Mutating a minibinder against MSS4

The target is the guanine nucleotide exchange factor MSS4 homolog from Schizosaccharomyces.

Target sequence: MSNLRIVCQHCPSVVFNNKRPDVVKRPTMSAMLHSETQEDLETDDFFLLKDPFAFDNVSVSKPLANNYKLLACADCEKGPLGYYDSKNNEYLLLCSLEKN

Starting binder sequence: MTEKEILRDYVERMQRIMRRHGFPPSDRTREIIREAQAVIGSGREYSAEELLKVGRKVNFIIGLDITPDQDEMFDESLEAFREFKRRMRAADQ

Predicted starting complex, target first:
């Protein structure tokens, strides 16, 4: 069973280094943010986690108007890395972060 | 000040923030506080990175519990965490 290792795109910090999670289809971040289109924000593939203790280096934003909080690197505070869905208690990391 | 003392001060500051805002800790928040206190009270050596990891979890777990109507608590929590990171990085020099 392989591990998944995600490094922040803006600093050397390791965001996640643990057992590889299942991949799920969930609403895109662009749909939630009502923001300008960006490729990462329009993808709907996410690593699904249900245990917040599994993360190494993540922080959350202030709550959005919905049940969502953005996930960001705790060290440099840049993101987004994905989002937390408080209604379903799901922690969703963008699969696109895995690429080199 | 030692790196464990920096983590202890951060955890204590977060507990004061929660008390000031009448924020009853959730089960997951109580769990991460116990974990942090165990690290602080242990005789084992921890690297700066290991102690930073503990503080990051404290910040993340408490942040998950903060609700939309608690903007002041969120701002205080963020300030506390930024100070913790700054002090840990300075001590690791």
């Amino acid at each position: 069973m392989s591990n998944l290792r995600i490094v922040c795109q803006h600093c050397p910090s390791v965001v996640f280094n643990n057992k590889r999670p299942d991949v799920v289809k969930r609403p895109t971040m662009s749909a939630m943010l009502h923001s300008e289109t960006q490729e990462d924000l329009e993808t709907d593939d996410f690593f699904l986690l249900k245990d917040p203790f599994a993360f190494d280096n993540v922080s959350v934003s202030k709550p959005l108007a919905n049940n969502y909080k953005l996930l960001a690197c705790a060290d440099c505070e840049k993101g987004p890395l994905g989002y937390y869905d408080s209604k379903n208690n799901e922690y969703l990391l963008l699969c696109s972060l895995e690429k080199n | 000040m030692t790196e464990k003392e920096i983590l202890r001060d951060y955890v204590e500051r977060m507990q004061r923030i929660m008390r000031r805002h009448g924020f009853p800790p959730s089960d997951r928040t109580r769990e991460i506080i116990r974990e942090a206190q165990a690290v602080i009270g242990s005789g084992r050596e921890y690297s700066a990175e290991e102690l930073l990891k503990v503080g990051r979890k404290v910040n993340f777990i408490i942040g998950l519990d903060i609700t939309p109507d608690q903007d002041e608590m969120f701002d205080e929590s963020l300030e506390a965490f930024r100070e913790f990171k700054r002090r840990m990085r300075a001590a690791d020099q």

All structures and binding outcomes here are computed predictions, not measurements.

The first design carries E31D in binder helix 2, where Glu31 rests against target Phe53. Predicted binding is unchanged, and the starting sequence stays. The shorter aspartate loses that contact, which suggests it contributes little.

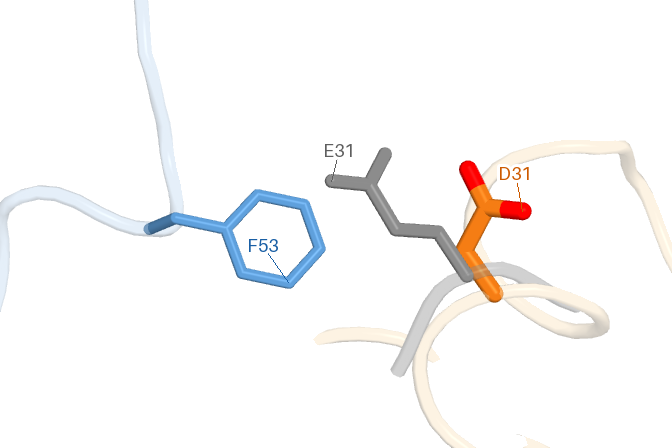
E31D beside target Phe53, with the old side chain in gray, the new one in orange and the target in blue. These views use one predicted model apiece and draw its polar contacts as dashes; a bond that most other predictions lack is treated as absent in the text.

The next design pairs E3M in helix 1 with M73L in helix 4; neither original residue holds a contact with the target. Predicted binding is improved, making this the best design so far. The new side chains also stay off the target, and binder Arg56 loses a hydrogen bond to target Asn57. The contacts do not explain the gain, and neither mutation can be credited alone.

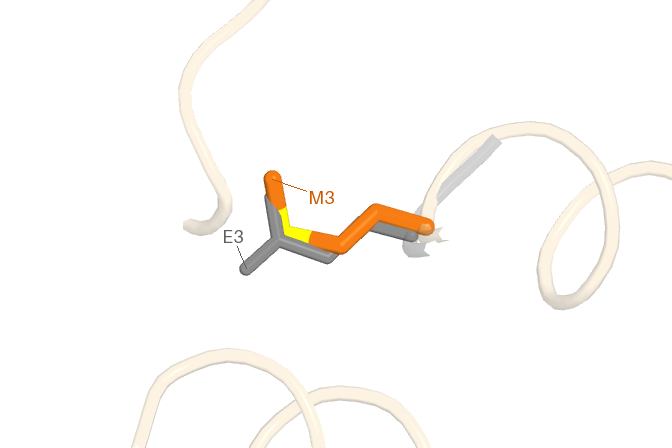
E3M, with no target residue near enough to show.

N59W and L64F both alter helix 3. Binder Asn59 grazes target Ser59, while binder Leu64 lies against target Pro52, Tyr84 and Tyr91 and hydrogen-bonds through its backbone to Lys69. The calculation shows no preference, so both are dropped. Trp59 hydrogen-bonds to target Ser59, and Phe64 adds target Val58, Val60 and Leu71. Binder Phe60, however, loses target Ser59 and Val60, so the larger rings may only redistribute the packing.

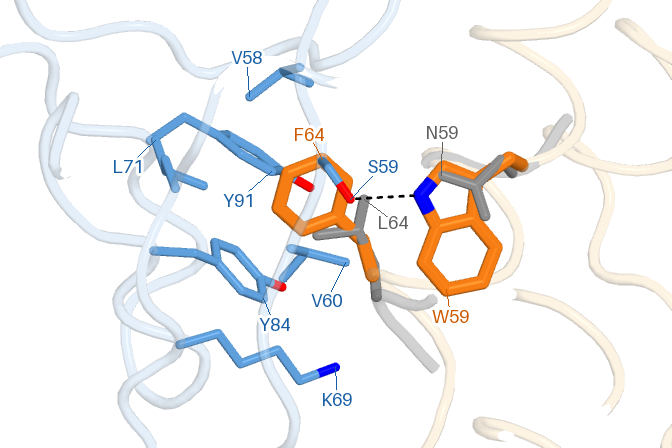
L64F and N59W among target Val58, Ser59, Val60, Lys69, Leu71, Tyr84 and Tyr91.

F74Y adds a hydroxyl to a helix 4 ring that leans on target Ser61 and Lys62. Predicted binding holds level, and Phe74 stays. The tyrosine keeps both contacts and hydrogen-bonds to the backbone of target Val60, while binder Phe60 loses target Leu71. The new bond may merely repay the cost of taking the hydroxyl out of water.

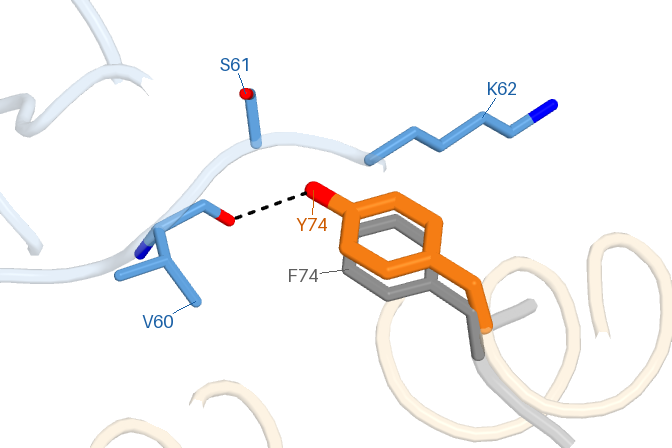
F74Y with target Val60, Ser61 and Lys62.

Farther along helix 4 come F81W and K85L. Phe81 touches target Ala74; Lys85 hydrogen-bonds to the target backbone at Ala74 and Asp75 and forms a salt bridge with Glu77. There is no predicted gain or loss, and the pair is set aside. Trp81 bonds to the backbone of target Ala74 and Leu85 rests on target Asp75, perhaps offsetting the lost lysine interactions. Binder Arg28 also trades its hydrogen bonds to target Tyr84 and Tyr91 for contact with Phe53.

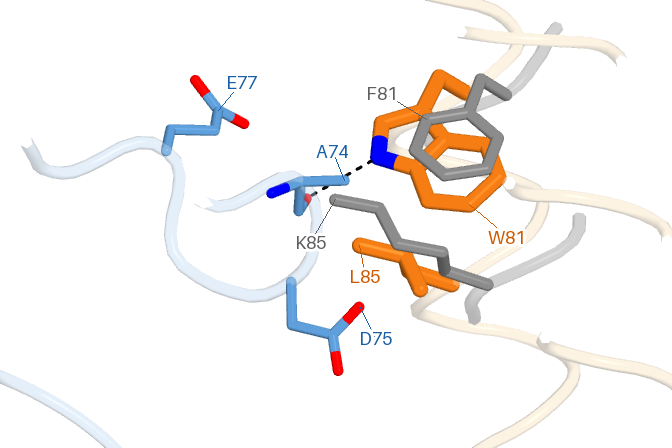
K85L and F81W near target Ala74, Asp75 and Glu77.

E35L replaces a helix 2 glutamate that just brushes target Phe53. Predicted binding is about the same, so Glu35 remains. Leucine makes equally faint contact, probably sitting too far out to bury much nonpolar surface.

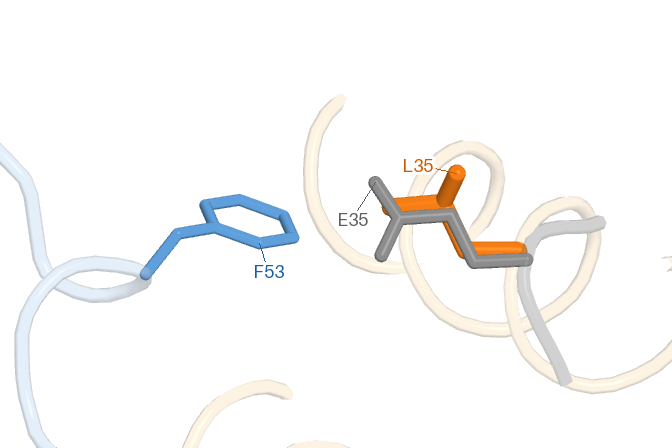
E35L near target Phe53.

T29V in helix 2 comes with P68E in the loop before helix 4. Thr29 has no lasting target contact, and Pro68 sits against target Pro63. The pair is favored by the calculation and joins the best design so far. Val29 stays off the target, and Glu68 only skims target Leu64 and Ala65. The contacts offer no clear reason; an effect on the binder's own packing or loop shape is possible.

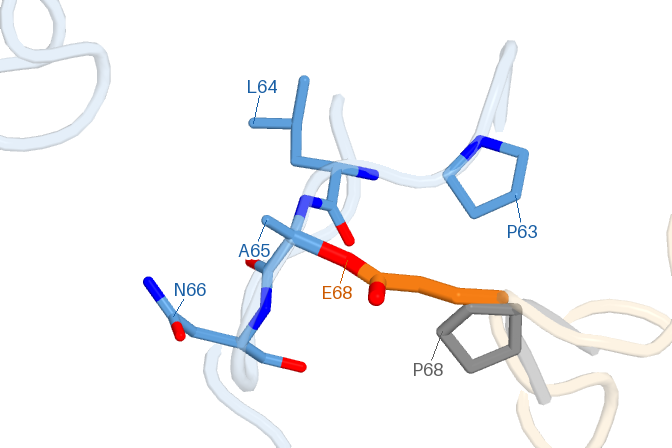
P68E alongside target Pro63, Leu64, Ala65 and Asn66.

F60W is then combined with E68D. Phe60, in helix 3, nestles among target Pro52, Phe55, Val58, Ser59, Val60, Leu71 and Tyr91, while Glu68 skims the target loop. Predicted binding is unchanged, and neither is kept. Trp60 retains those neighbors and bonds to the backbone of target Pro52, and Asp68 meets target Pro63 and Leu64. Binder Ile32 and Lys57 both lose target Phe53, which may cancel any benefit.

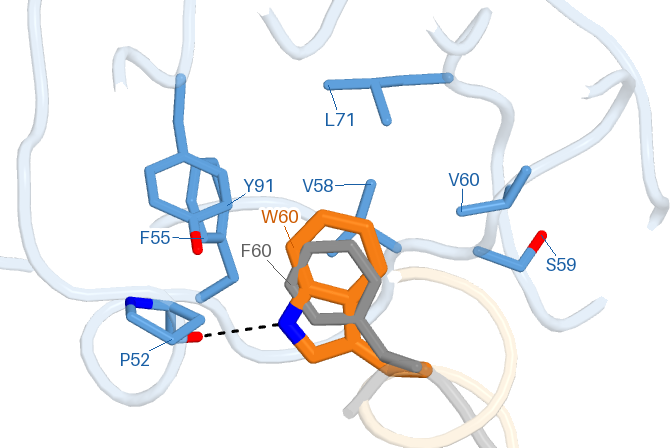
F60W amid target Pro52, Phe55, Val58, Ser59, Val60, Leu71 and Tyr91.

E68A trims the loop glutamate that lightly touches target Leu64 and Ala65. The calculation is indifferent, and Glu68 stays. Alanine only grazes target Pro63, suggesting that the negative charge is not needed here.

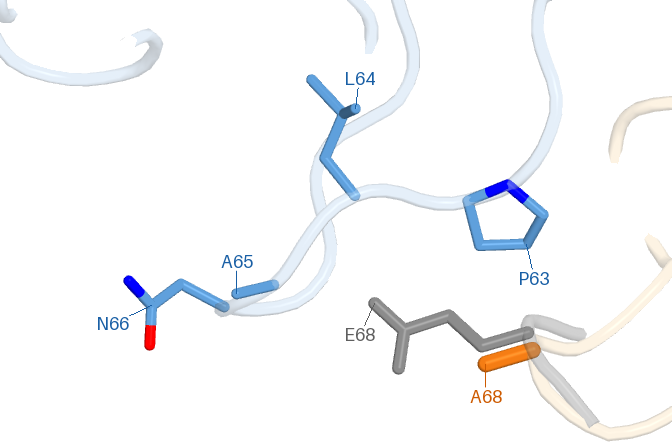
E68A with target Pro63, Leu64, Ala65 and Asn66.

F74Y returns with R89M, also in helix 4. Phe74 lies on target Ser61 and Lys62, and Arg89 holds target Asp75 by a salt bridge and a hydrogen bond to its backbone. With predicted binding unmoved, both are discarded. Tyr74 again bonds to the backbone of target Val60, while Met89 lets go of the target. The arginine's interactions appear dispensable, perhaps because they are exposed to water.

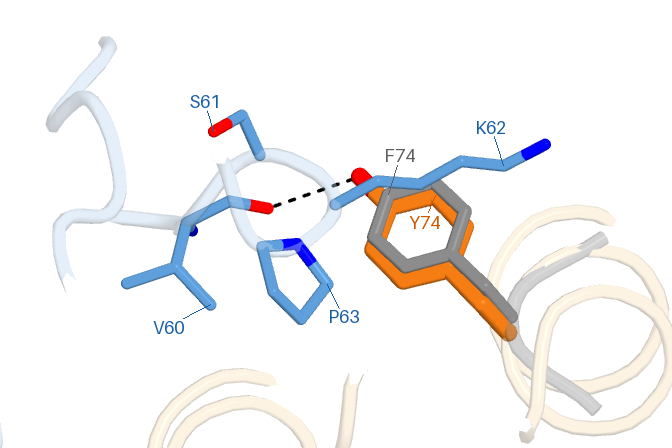
F74Y beside target Val60, Ser61, Lys62 and Pro63.

E31K and E68A replace two binder glutamates, the first against target Phe53 and the second at the edge of the target loop. The result is neither a predicted gain nor a loss, and both glutamates remain. Lys31 still rests on target Phe53, and Ala68 contacts target Pro63. Position 31 probably meets the ring through its carbon chain, whichever charge it carries.

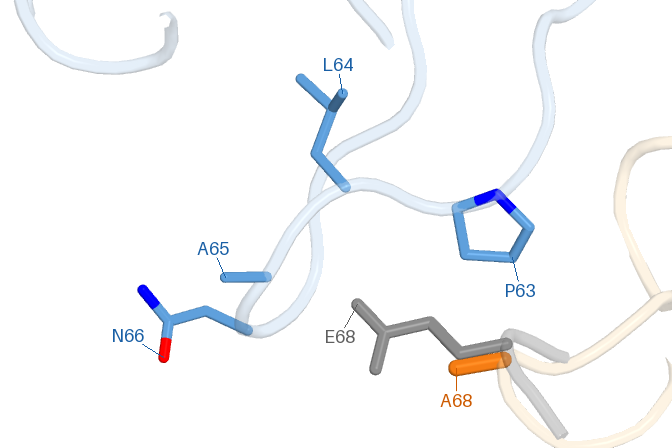
E68A near target Pro63, Leu64, Ala65 and Asn66.

R28E in helix 2 is paired with K85L. Arg28 hydrogen-bonds to target Tyr84 and Tyr91, and Lys85 engages target Ala74, Asp75 and Glu77. Predicted binding is sharply reduced, and the design is dropped. Glu28 lies against target Phe53, Leu85 hardly reaches the target, and binder Arg82 loses its packing against target Glu77. The earlier design with F81W and K85L shed the same polar bonds without penalty, so their loss alone is an unlikely cause. The added negative charge, or the absence of a compensating Trp81, may matter.

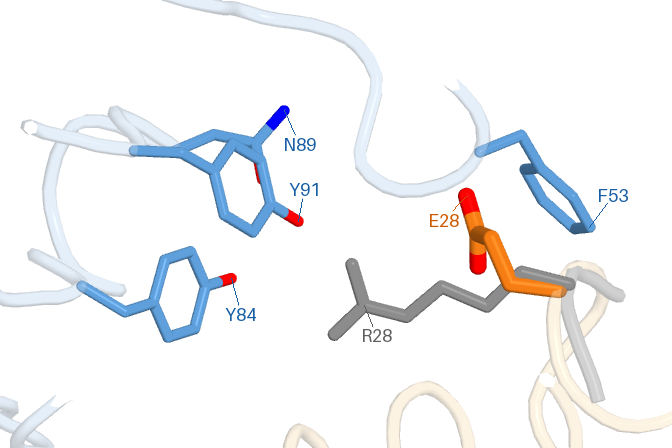
R28E with target Phe53, Tyr84, Asn89 and Tyr91.

L52R changes a helix 3 leucine that has no stable contact with the target. It is predicted to boost binding and is carried into the best design so far. Arg52 makes no stable contact either, but binder Lys53 now forms a salt bridge with target Asp56, and binder Arg56 bonds to that aspartate's backbone. Binder Arg89 loses its salt bridge. The benefit seems indirect, possibly from repositioned neighbors or extra positive charge near an acidic patch.

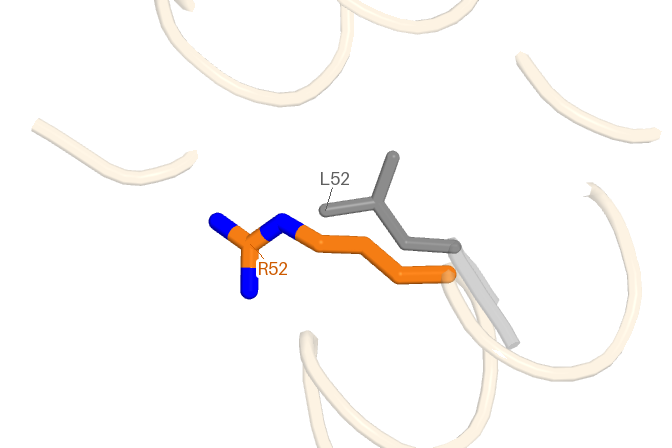
L52R, with no target residue close enough to draw.

E31S and G63L are tried together. Glu31 touches target Phe53, and Gly63 in helix 3 makes a backbone hydrogen bond to target Lys69. Predicted binding stays level, so neither is adopted. Leu63 keeps the bond and adds contact with target Val60, while Ser31 scarcely reaches target Phe53. Binder Asn59 gains a hydrogen bond as Arg28 and Lys57 each give one up, so the changes may balance.

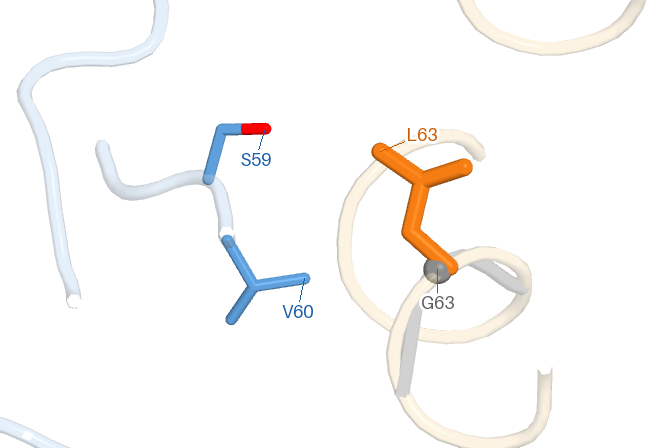
G63L next to target Ser59 and Val60.

L64W and T67F place aromatic rings at the end of helix 3 and in the following loop. Binder Leu64 contacts target Pro52, Tyr84 and Tyr91 and bonds to Lys69; binder Thr67 brushes target Pro63. The calculation strongly disfavors the pair, which is not kept. Phe67 spreads over target Val60 through Pro63 and Lys69, but Trp64 touches only target Lys69 and Tyr84. The binder backbone at 63 and 64 loses its hydrogen bonds to target Lys69. Since phenylalanine at 64 preserved them, the greater bulk of either or both mutations may displace this segment.

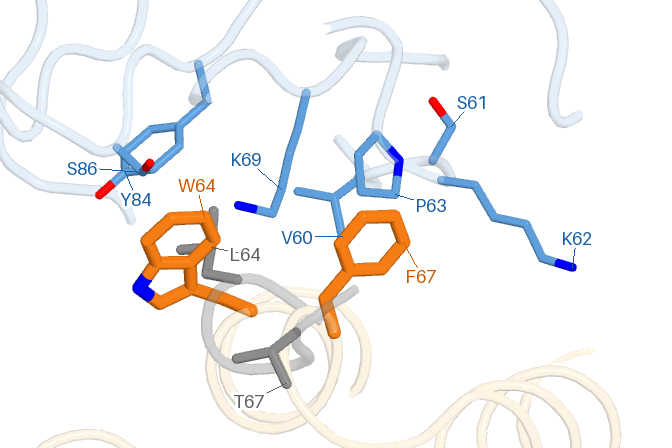
L64W and T67F among target Val60, Ser61, Lys62, Pro63, Lys69, Tyr84 and Ser86.

E31R accompanies D75E in helix 4. Glu31 rests on target Phe53, and binder Asp75 forms a salt bridge with target Lys62. Predicted binding is unchanged, and the best design so far stands. Both replacements keep those interactions, suggesting that either acid can reach the lysine.

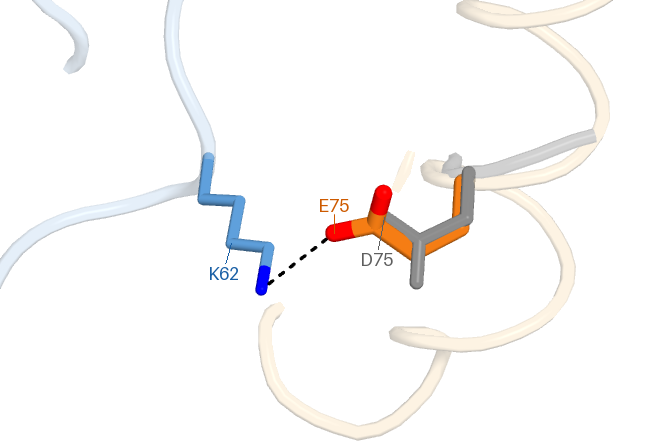
D75E with target Lys62.

E68K reverses the charge of the loop glutamate, which now grazes target Pro63. The calculation favors neither version, and Glu68 is retained. Lysine makes the same faint contact, consistent with a side chain facing mostly into water.

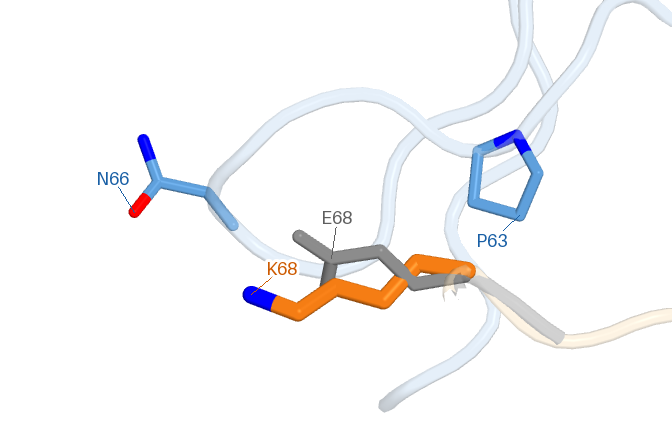
E68K near target Pro63 and Asn66.

The best design overall carries E3M, T29V, L52R, P68E and M73L. It shows a large predicted gain over the start, and its interface is modelled with confidence.

Final binder sequence: MTMKEILRDYVERMQRIMRRHGFPPSDRVREIIREAQAVIGSGREYSAEELRKVGRKVNFIIGLDITEDQDELFDESLEAFREFKRRMRAADQ

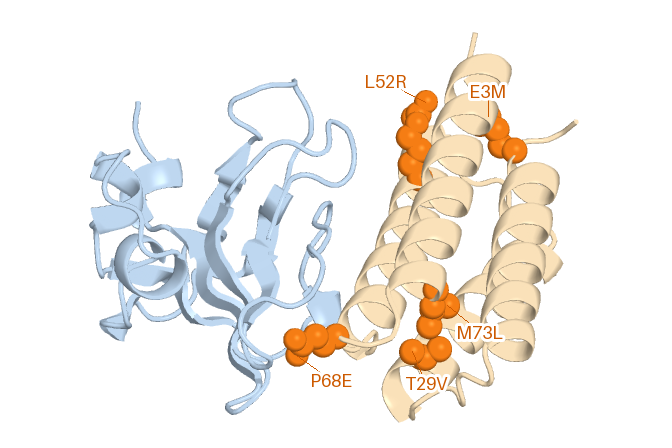
The final complex, with the target in pale blue, the binder in pale orange and side chains that differ from the start as orange spheres.

The predictions favor a nonpolar center on binder helix 3. An aromatic residue at 60 fills the patch around target Pro52, Phe55, Val58, Leu71 and Tyr91, Ile61 covers target Pro52 and Phe53, and leucine or phenylalanine at 64 meets target Tyr84 and Tyr91. The binder backbone at 63, 64 and 66 hydrogen-bonds to target Lys69. On helix 4, aromatic residues at 74 and 81 lie against target Ser61 and Lys62, and against Ala74, respectively.

Around this center, the favored design matches charges: an acid at binder 75 faces target Lys62, and binder Lys53, Arg56, Arg82 and Lys85 face target Asp56, Asp75 and Glu77. Binder Arg28 reaches target Tyr84 and Tyr91, while binder positions 31 and 68 accept varied side chains.

The predicted gains come from mutations with little or no direct target contact, whereas extra hydrogen bonds or larger rings within the interface bring none. The calculations argue against combining R28E with K85L, which strips positive charge from the interface, and against crowding the backbone near target Lys69 with L64W and T67F together.